# A minibinder for a DUF5655 domain-containing protein from Eubacteriales

Target sequence: MDSDILFLWEGWPSALALYVQLEGRLLERYPGMQIRTTKTQVSFSNRYIFALASPPKRKKEDHLVVSFGLGYEKRSPRIFCAAEAARNRWTHHVAVRTPEELDAELFGWLDEAYAFSAAK

Starting binder: NKLKYYKKLYKKLLKVAKKRSKKLYEKVLENVTFDSFIKYLETKSDFSDDLEFDELEDFIDFVF

Backbone model:
């Protein structure tokens, strides 16, 4: 396992396990996708970044945060936060607590973000 | 103080955009207000005190 992945997820063992599963699923789903790790997040890109994987907002939690960008606000109980970070550009943030939440609904949203990122 | 920190990050964002190109700098000025940038920063981890240049470049590529 890559050392910068280990450093990023230090202190969040459940989030790390979910991250590893997410990464594998995305690599299968999006050939040619690029992955980049910073000190605070992992980014997934085609033409631009379409999604992020992050540790929890609060240090005491231990879940994966999956984020994705669209040109409009998608509404769902699973999206705990959405922000219009720029004009007509919305970030969406989903807490993933179990492997079962890496499901067709989430990947459908990531597909939409992938297509949006490719076309913008 | 939180507001002072956010102003520092917004200034860094503008520097990152300007370093990449004049066109990107103008696009950021037109589409990213201080308030919209704060909305994004409020989605980030509570324990991250300073964002690196790489993460501000990620903002540009993620949002635009």
């Amino acid at each position: 396992m890559d050392s910068d992945i280990l450093f990023l997820w230090e202190g969040w063992p459940s989030a790390l396990a979910l991250y590893v599963q997410l990464e594998g699923r995305l690599l299968e789903r999006y050939p040619g996708m690029q992955i980049r790790t910073t000190k605070t997040q992992v980014s997934f890109s085609n033409r631009y970044i379409f999604a992020l994987a992050s540790p929890p907002k609060r240090k005491k939690e231990d879940h994966l945060v999956v984020s994705f960008g669209l040109g409009y606000e998608k509404r769902s109980p699973r999206i705990f936060c959405a922000a219009e970070a720029a004009r007509n550009r919305w970030t969406h943030h989903v807490a993933v607590r179990t492997p079962e939440e890496l499901d067709a609904e989430l990947f459908g949203w990531l597909d939409e973000a992938y297509a949006f990122s490719a076309a913008k | 103080n939180k507001l002072k920190y956010y102003k520092k990050l917004y200034k860094k964002l503008l520097k990152v955009a300007k370093k990449r190109s004049k066109k990107l700098y103008e696009k950021v000025l037109e589409n990213v207000t201080f308030d919209s940038f704060i909305k994004y920063l409020e989605t980030k981890s509570d324990f991250s005190d300073d964002l690196e240049f790489d993460e501000l470049e990620d903002f540009i590529d993620f949002v635009f």

All structures and binding changes were computed, and none was confirmed by measurement.

## The binder's central loop

Trial 1 introduced D46E/F47Y/E52N. Binder D46 had formed salt bridges with target K57 and R58, F47 had rested against W12, R58 and K59, and E52 had paired with K39. The variant was predicted to lose much affinity. Y47 moved toward target V65 and H93, while E46 and N52 only grazed the target, so lost charge pairing was a plausible cause.

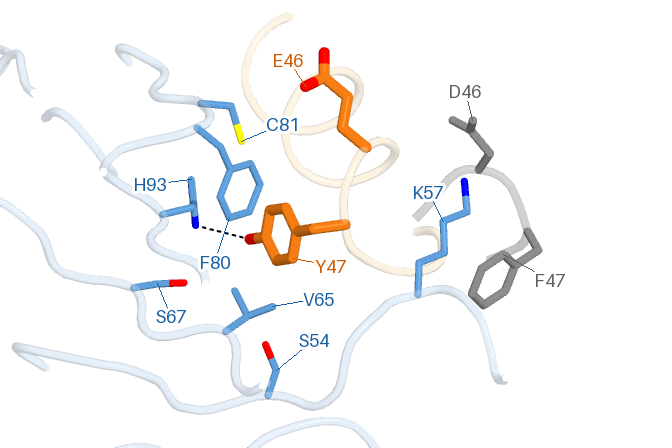
F47Y and D46E near target K57, V65 and H93, with the old binder overlaid on the new pose (old side chains gray, new orange, target blue). Throughout, dashed lines are the polar contacts of just the one model drawn; the text goes by what most predictions agree on, which may be fewer bonds.

Trial 2 tested S45D/D46G/F62M. Binder S45 had brushed target P56 and K57, D46 had held its salt bridges, and F62 had occupied a pocket lined by I49, F50, L52, S67, F68, G69 and T91. The computed verdict was strongly detrimental. D45 hydrogen-bonded to the target's K57 backbone, but glycine could not form salt bridges, and flexible M62 probably filled the pocket less well than a ring.

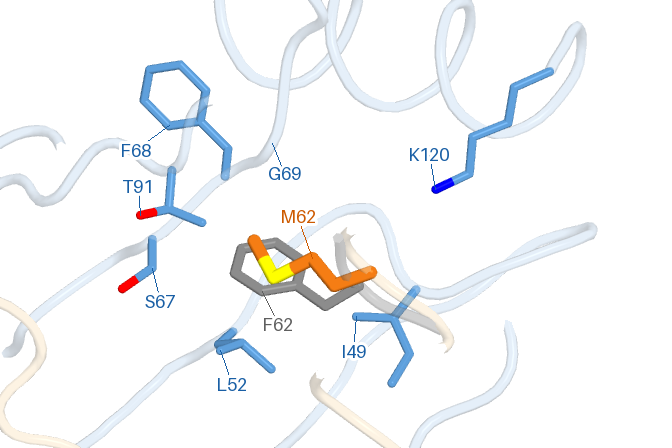
F62M beside target I49, L52 and F68.

## The terminal helix and its surroundings

Trial 3 made N31H/D54S/F62L. Binder N31 had shared a backbone hydrogen bond with target R87, D54 had skirted R36 and T38, and F62 had filled the pocket. Predicted affinity fell sharply. H31 kept its backbone bond and S54 stayed peripheral, but L62 reached only target I49 and T91 within the pocket, suggesting underfilling.

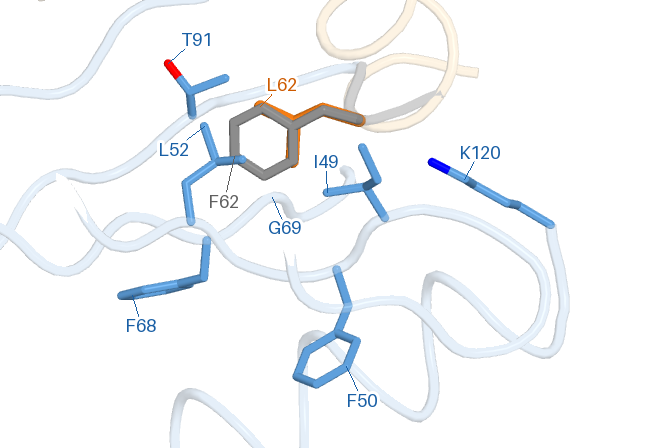
F62L among target I49, L52 and T91.

Trial 4 introduced Y40F/F59M/V63A. Binder Y40, F59 and V63 had all touched target A85, with Y40 also reaching T91, and V63 reaching A86 and R89. With these substitutions, binding was expected to weaken greatly. F40 kept its partners, but M59 and A63 largely withdrew, probably leaving this small nonpolar patch poorly covered.

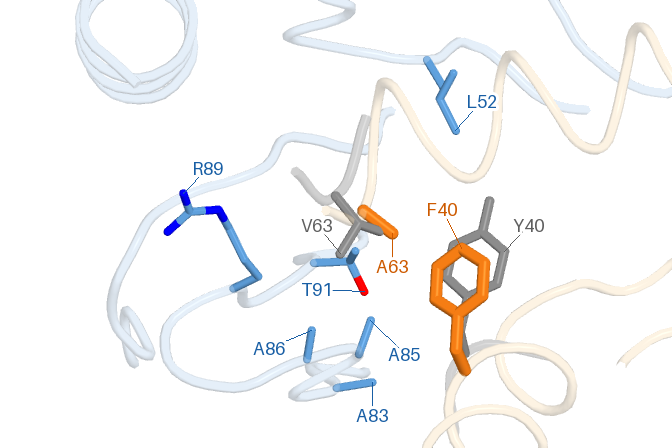
V63A and Y40F near target A85, R89 and T91.

Trial 5 tested F47M/E52D/E55K. Binder F47 had lain against target W12, R58 and K59, E52 had paired with K39, and E55 had hydrogen-bonded to T38 and T40. The variant was predicted to lose affinity. None of the new residues held a steady contact; the shorter D52 and positive K55 may have been poorly suited to the area around target K39.

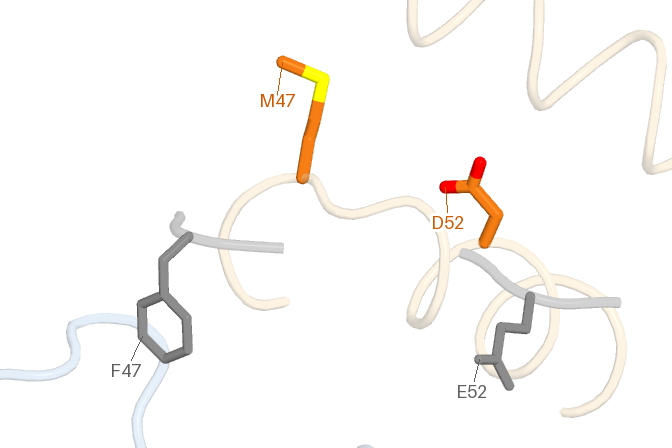
F47M and E52D, with the old binder overlaid on the new pose and no target residue close enough to draw.

## The loop and the neighbouring helix face

Trial 6 made S45P/D46Q/D54E. Binder S45 and D54 had made only glancing contacts, whereas D46 had paired with target K57 and R58. The computed verdict was beneficial, and this became the best design so far. P45 settled against target S54 and V65, Q46 met T40 and P55 and hydrogen-bonded to the P56 backbone, and E54 remained peripheral. Proline may have stiffened the loop, with the new contacts compensating for the lost salt bridges.

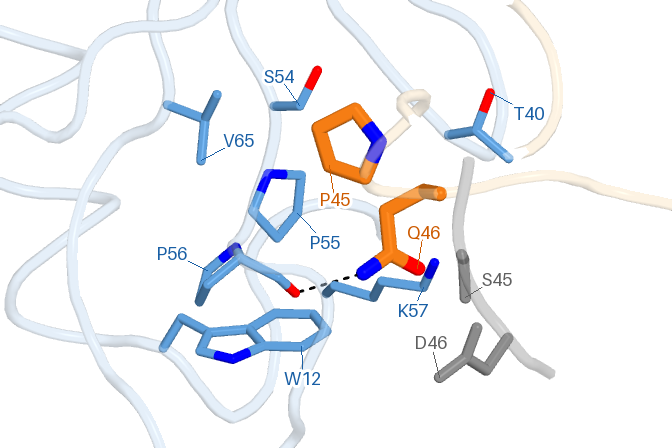
D46Q and S45P near target S54, P56 and V65, with the old binder overlaid on the new pose.

Trial 7 added V32F/E54V/E55G to that design. Binder V32 had skimmed target A85 and A86, E54 had skirted R36 and T38, and E55 had hydrogen-bonded to T40. Modelled affinity dropped steeply. F32 pressed against both alanines, but V54 and G55 lost contact, and binder K27 approached the like-charged target R89. That repulsion, or a helix loosened by glycine, could have contributed.

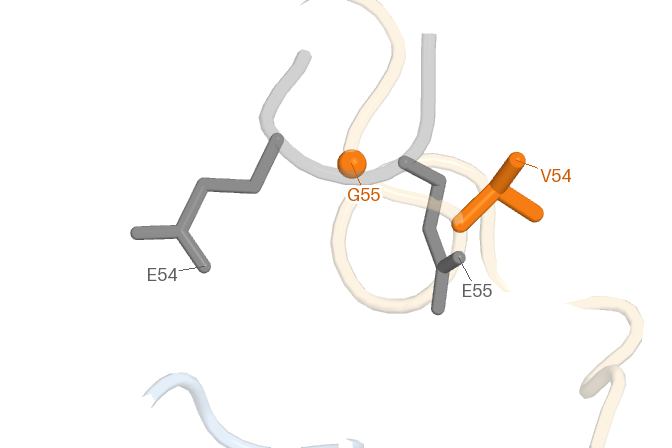
E54V and E55G, with the old binder overlaid on the new pose and no target residue close enough to draw.

## The pocket and its approaches

Trial 8 introduced K44R/Q46N/F62L. Binder K44 had hydrogen-bonded to target Q41, Q46 had engaged T40, P55 and P56, and F62 had filled the pocket. With these changes, much weaker binding was expected. R44 lost its bond, N46 retained only target T40, and L62 again seemed too small for the pocket.

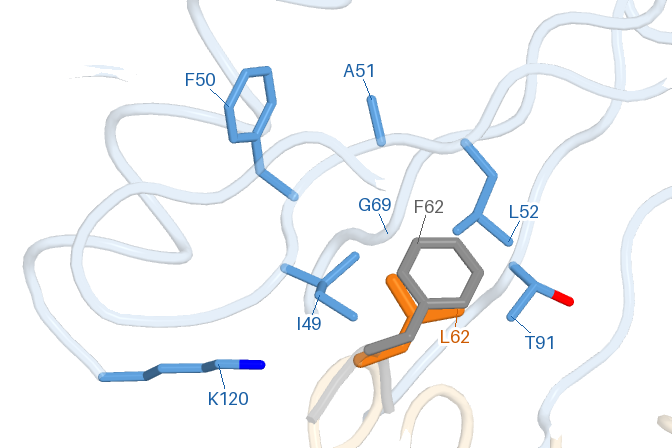
F62L near target I49, F50 and T91.

Trial 9 tested E55I/F62W/F64Y. Binder E55 had bonded to target T40, F62 had occupied the pocket, and the backbone of F64 had bonded to K120. The variant was predicted to lose much affinity. I55 leaned on target T40, and W62 touched most of the pocket and hydrogen-bonded to T91, but both W62 and Y64 lacked the earlier bonds to K120. The larger ring may have displaced the binder's tail.

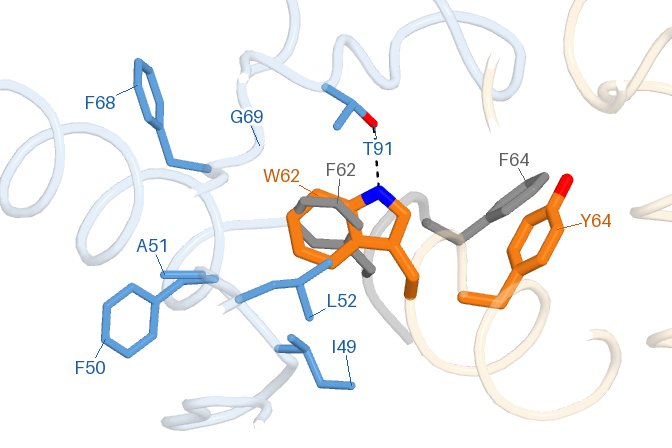
F62W and F64Y near target I49, L52 and T91.

Trial 10 made P45S/Q46N/E55F. Binder P45 had touched target S54 and V65, Q46 had engaged T40, P55 and P56, and E55 had bonded to T40. The computed verdict was inconsequential, so the substitutions were not kept. N46 and F55 made no lasting contact, but S45 bonded to the target's K57 backbone and binder Y40, T43 and F59 gained contacts, perhaps offsetting the losses.

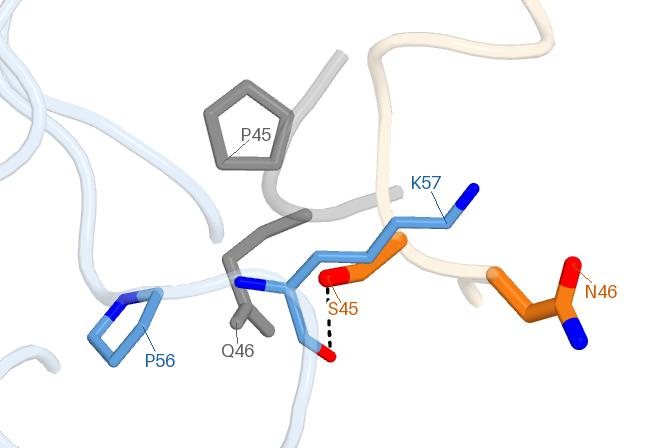
P45S and Q46N near target P56 and K57, with the old binder overlaid on the new pose.

Trial 11 introduced V32T/P45G/F62H. Binder V32 had skimmed target A85 and A86, P45 had met S54 and V65, and F62 had filled the pocket. Predicted affinity fell sharply. T32 bonded to target A85 and H62 to I49 and T91, while G45 nearly lost contact. A polar ring in a largely nonpolar pocket and a slacker loop probably outweighed the new hydrogen bonds.

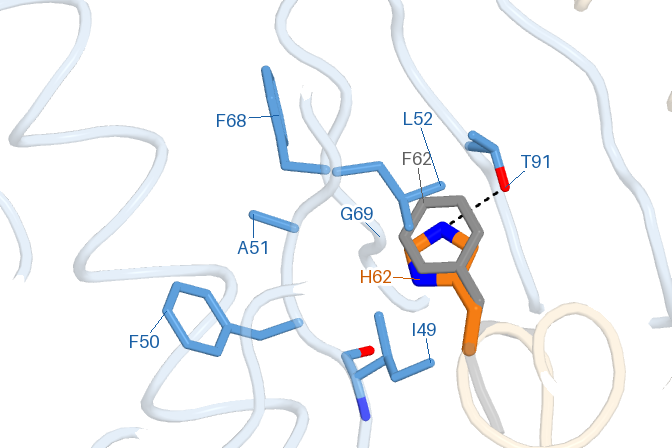
F62H among target I49, F68 and T91.

## Around the target's I49 backbone

Trial 12 tested Q46N/D58T/D61L. Binder Q46 had engaged target T40, P55 and P56, D58 had contacted R36, Q41 and I49, and D61 had bonded backbone to backbone with I49. With these substitutions, binding was expected to stay about the same, and they were set aside. N46 bonded to target P55, T58 kept the Q41 bond, and L61 kept the I49 bond. The lost salt bridge between binder D58 and target R36 was apparently dispensable.

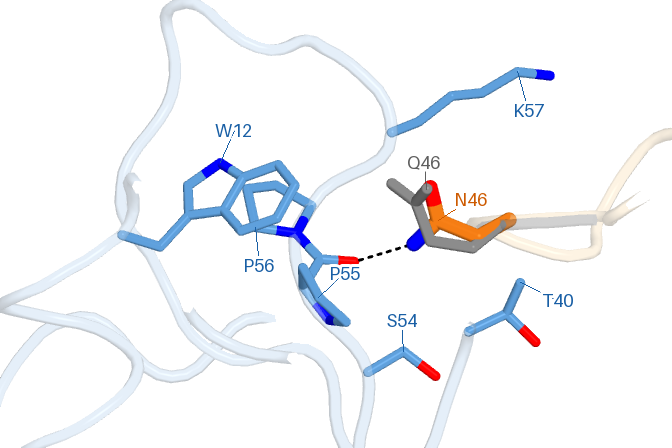
Q46N near target T40, P55 and P56.

Trial 13 made S36I/E42R/D61S. Binder S36 had hydrogen-bonded to the target's A85 backbone, while the backbones of E42 and D61 had bonded to K57 and I49, respectively. The variant was predicted to bind far more weakly. I36 lacked the hydroxyl for its bond, R42 only brushed target K57, and S61 bonded to I49 without the backbone pairing. Binder N31 also left target R87, suggesting that several anchors had loosened together.

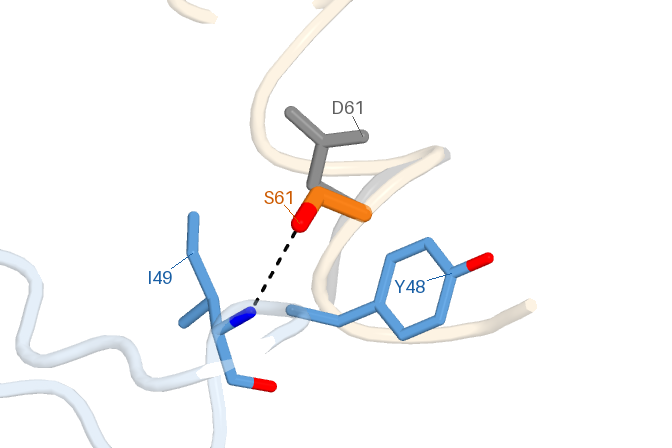
D61S beside target Y48 and I49.

Trial 14 introduced F37W/E55W/F62V. Binder F37 had grazed target A85, E55 had bonded to T40, and F62 had filled the pocket. The computed verdict was strongly detrimental. Neither tryptophan found a firm partner, and V62 reached only target I49 in the pocket, probably leaving it largely empty.

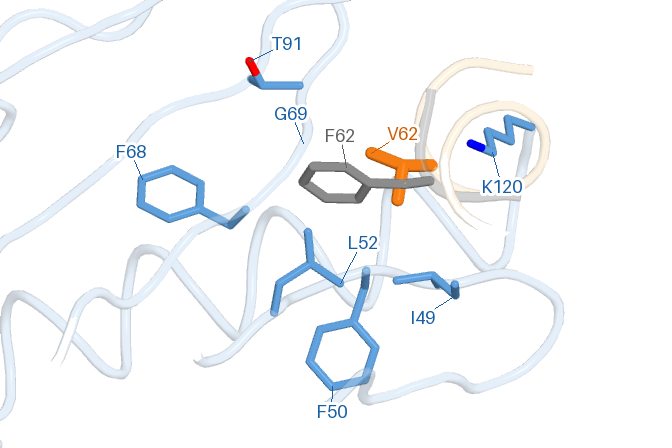
F62V near target I49, L52 and T91.

## Contacts flanking the pocket

Trial 15 tested T43R/L51R/F62L. Binder T43 had touched target C81, L51 had lain against K39, and F62 had occupied the pocket. Modelled affinity dropped steeply. R43 gained contacts with target A82 and A83, but R51 left K39, possibly through charge repulsion, and L62 again covered only part of the pocket.

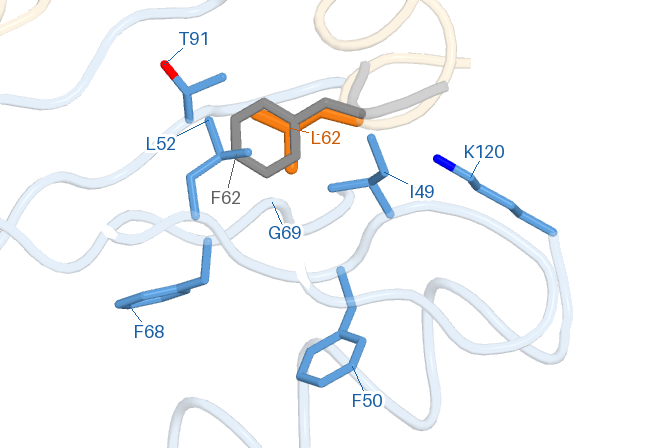
F62L beside target I49, F50 and T91.

Trial 16 made K23R/L51Y/D61N. Binder K23 had no steady partner, L51 had rested on target K39, and D61 had paired with the I49 backbone. With these substitutions, binding was expected to improve, and they were kept. R23 stayed clear of the target, while Y51 and N61 preserved their predecessors' contacts. Tyrosine's ring may have suited the lysine better, but the contacts did not explain the gain.

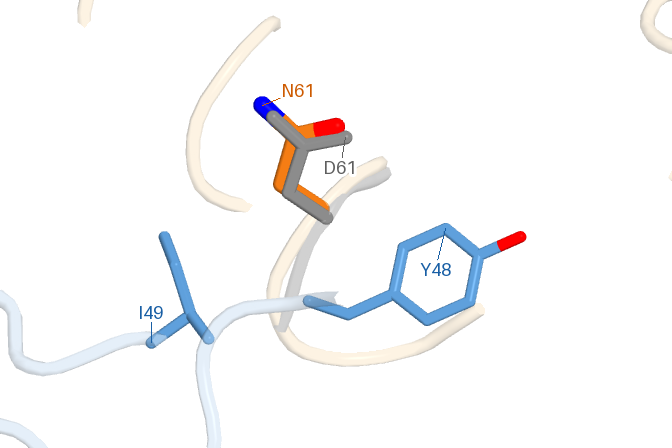
D61N beside target Y48 and I49.

## What the target wants from a binder

The best design overall combined S45P/D46Q/D54E with K23R/L51Y/D61N and was predicted to bind better than the starting binder.

Final binder: NKLKYYKKLYKKLLKVAKKRSKRLYEKVLENVTFDSFIKYLETKPQFSDDYEFEELEDFINFVF

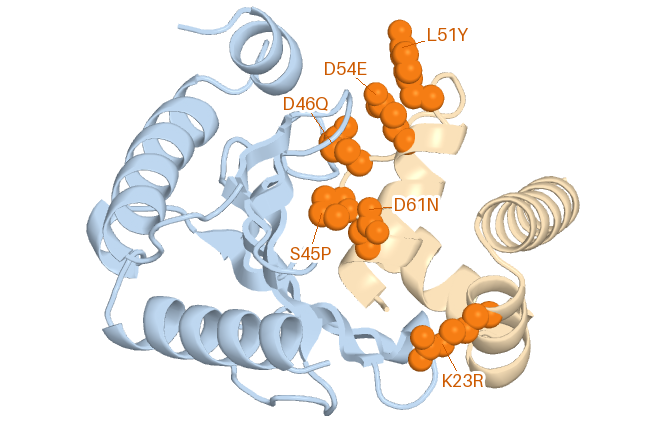
The final complex, with the target pale blue, the binder pale orange and side chains that differ from the start as orange spheres.

The predictions favored phenylalanine at binder position 62, in the pocket around target I49, L52 and T91. Every variant with a smaller, larger or more polar residue there fared far worse, although none changed that position alone. They also favored covering target A85 with the hydroxyl-bearing S36, aromatic Y40 and nonpolar V63, and preserving backbone bonds from binder positions 31, 42 and 61 to target R87, K57 and I49.

In the binder's loop, the predictions favored P45 with the neutral amide Q46, though serine and asparagine were tolerated, and Y51 against target K39. Position 61 accepted aspartate, leucine or asparagine, each keeping the backbone pairing. Binder E55 offered a hydrogen bond to target T40 but was not indispensable. Features to avoid, judging from combined substitutions, were glycine at binder positions 45, 46 or 55, positive charge near target K39, and new peripheral contacts gained at the pocket's expense.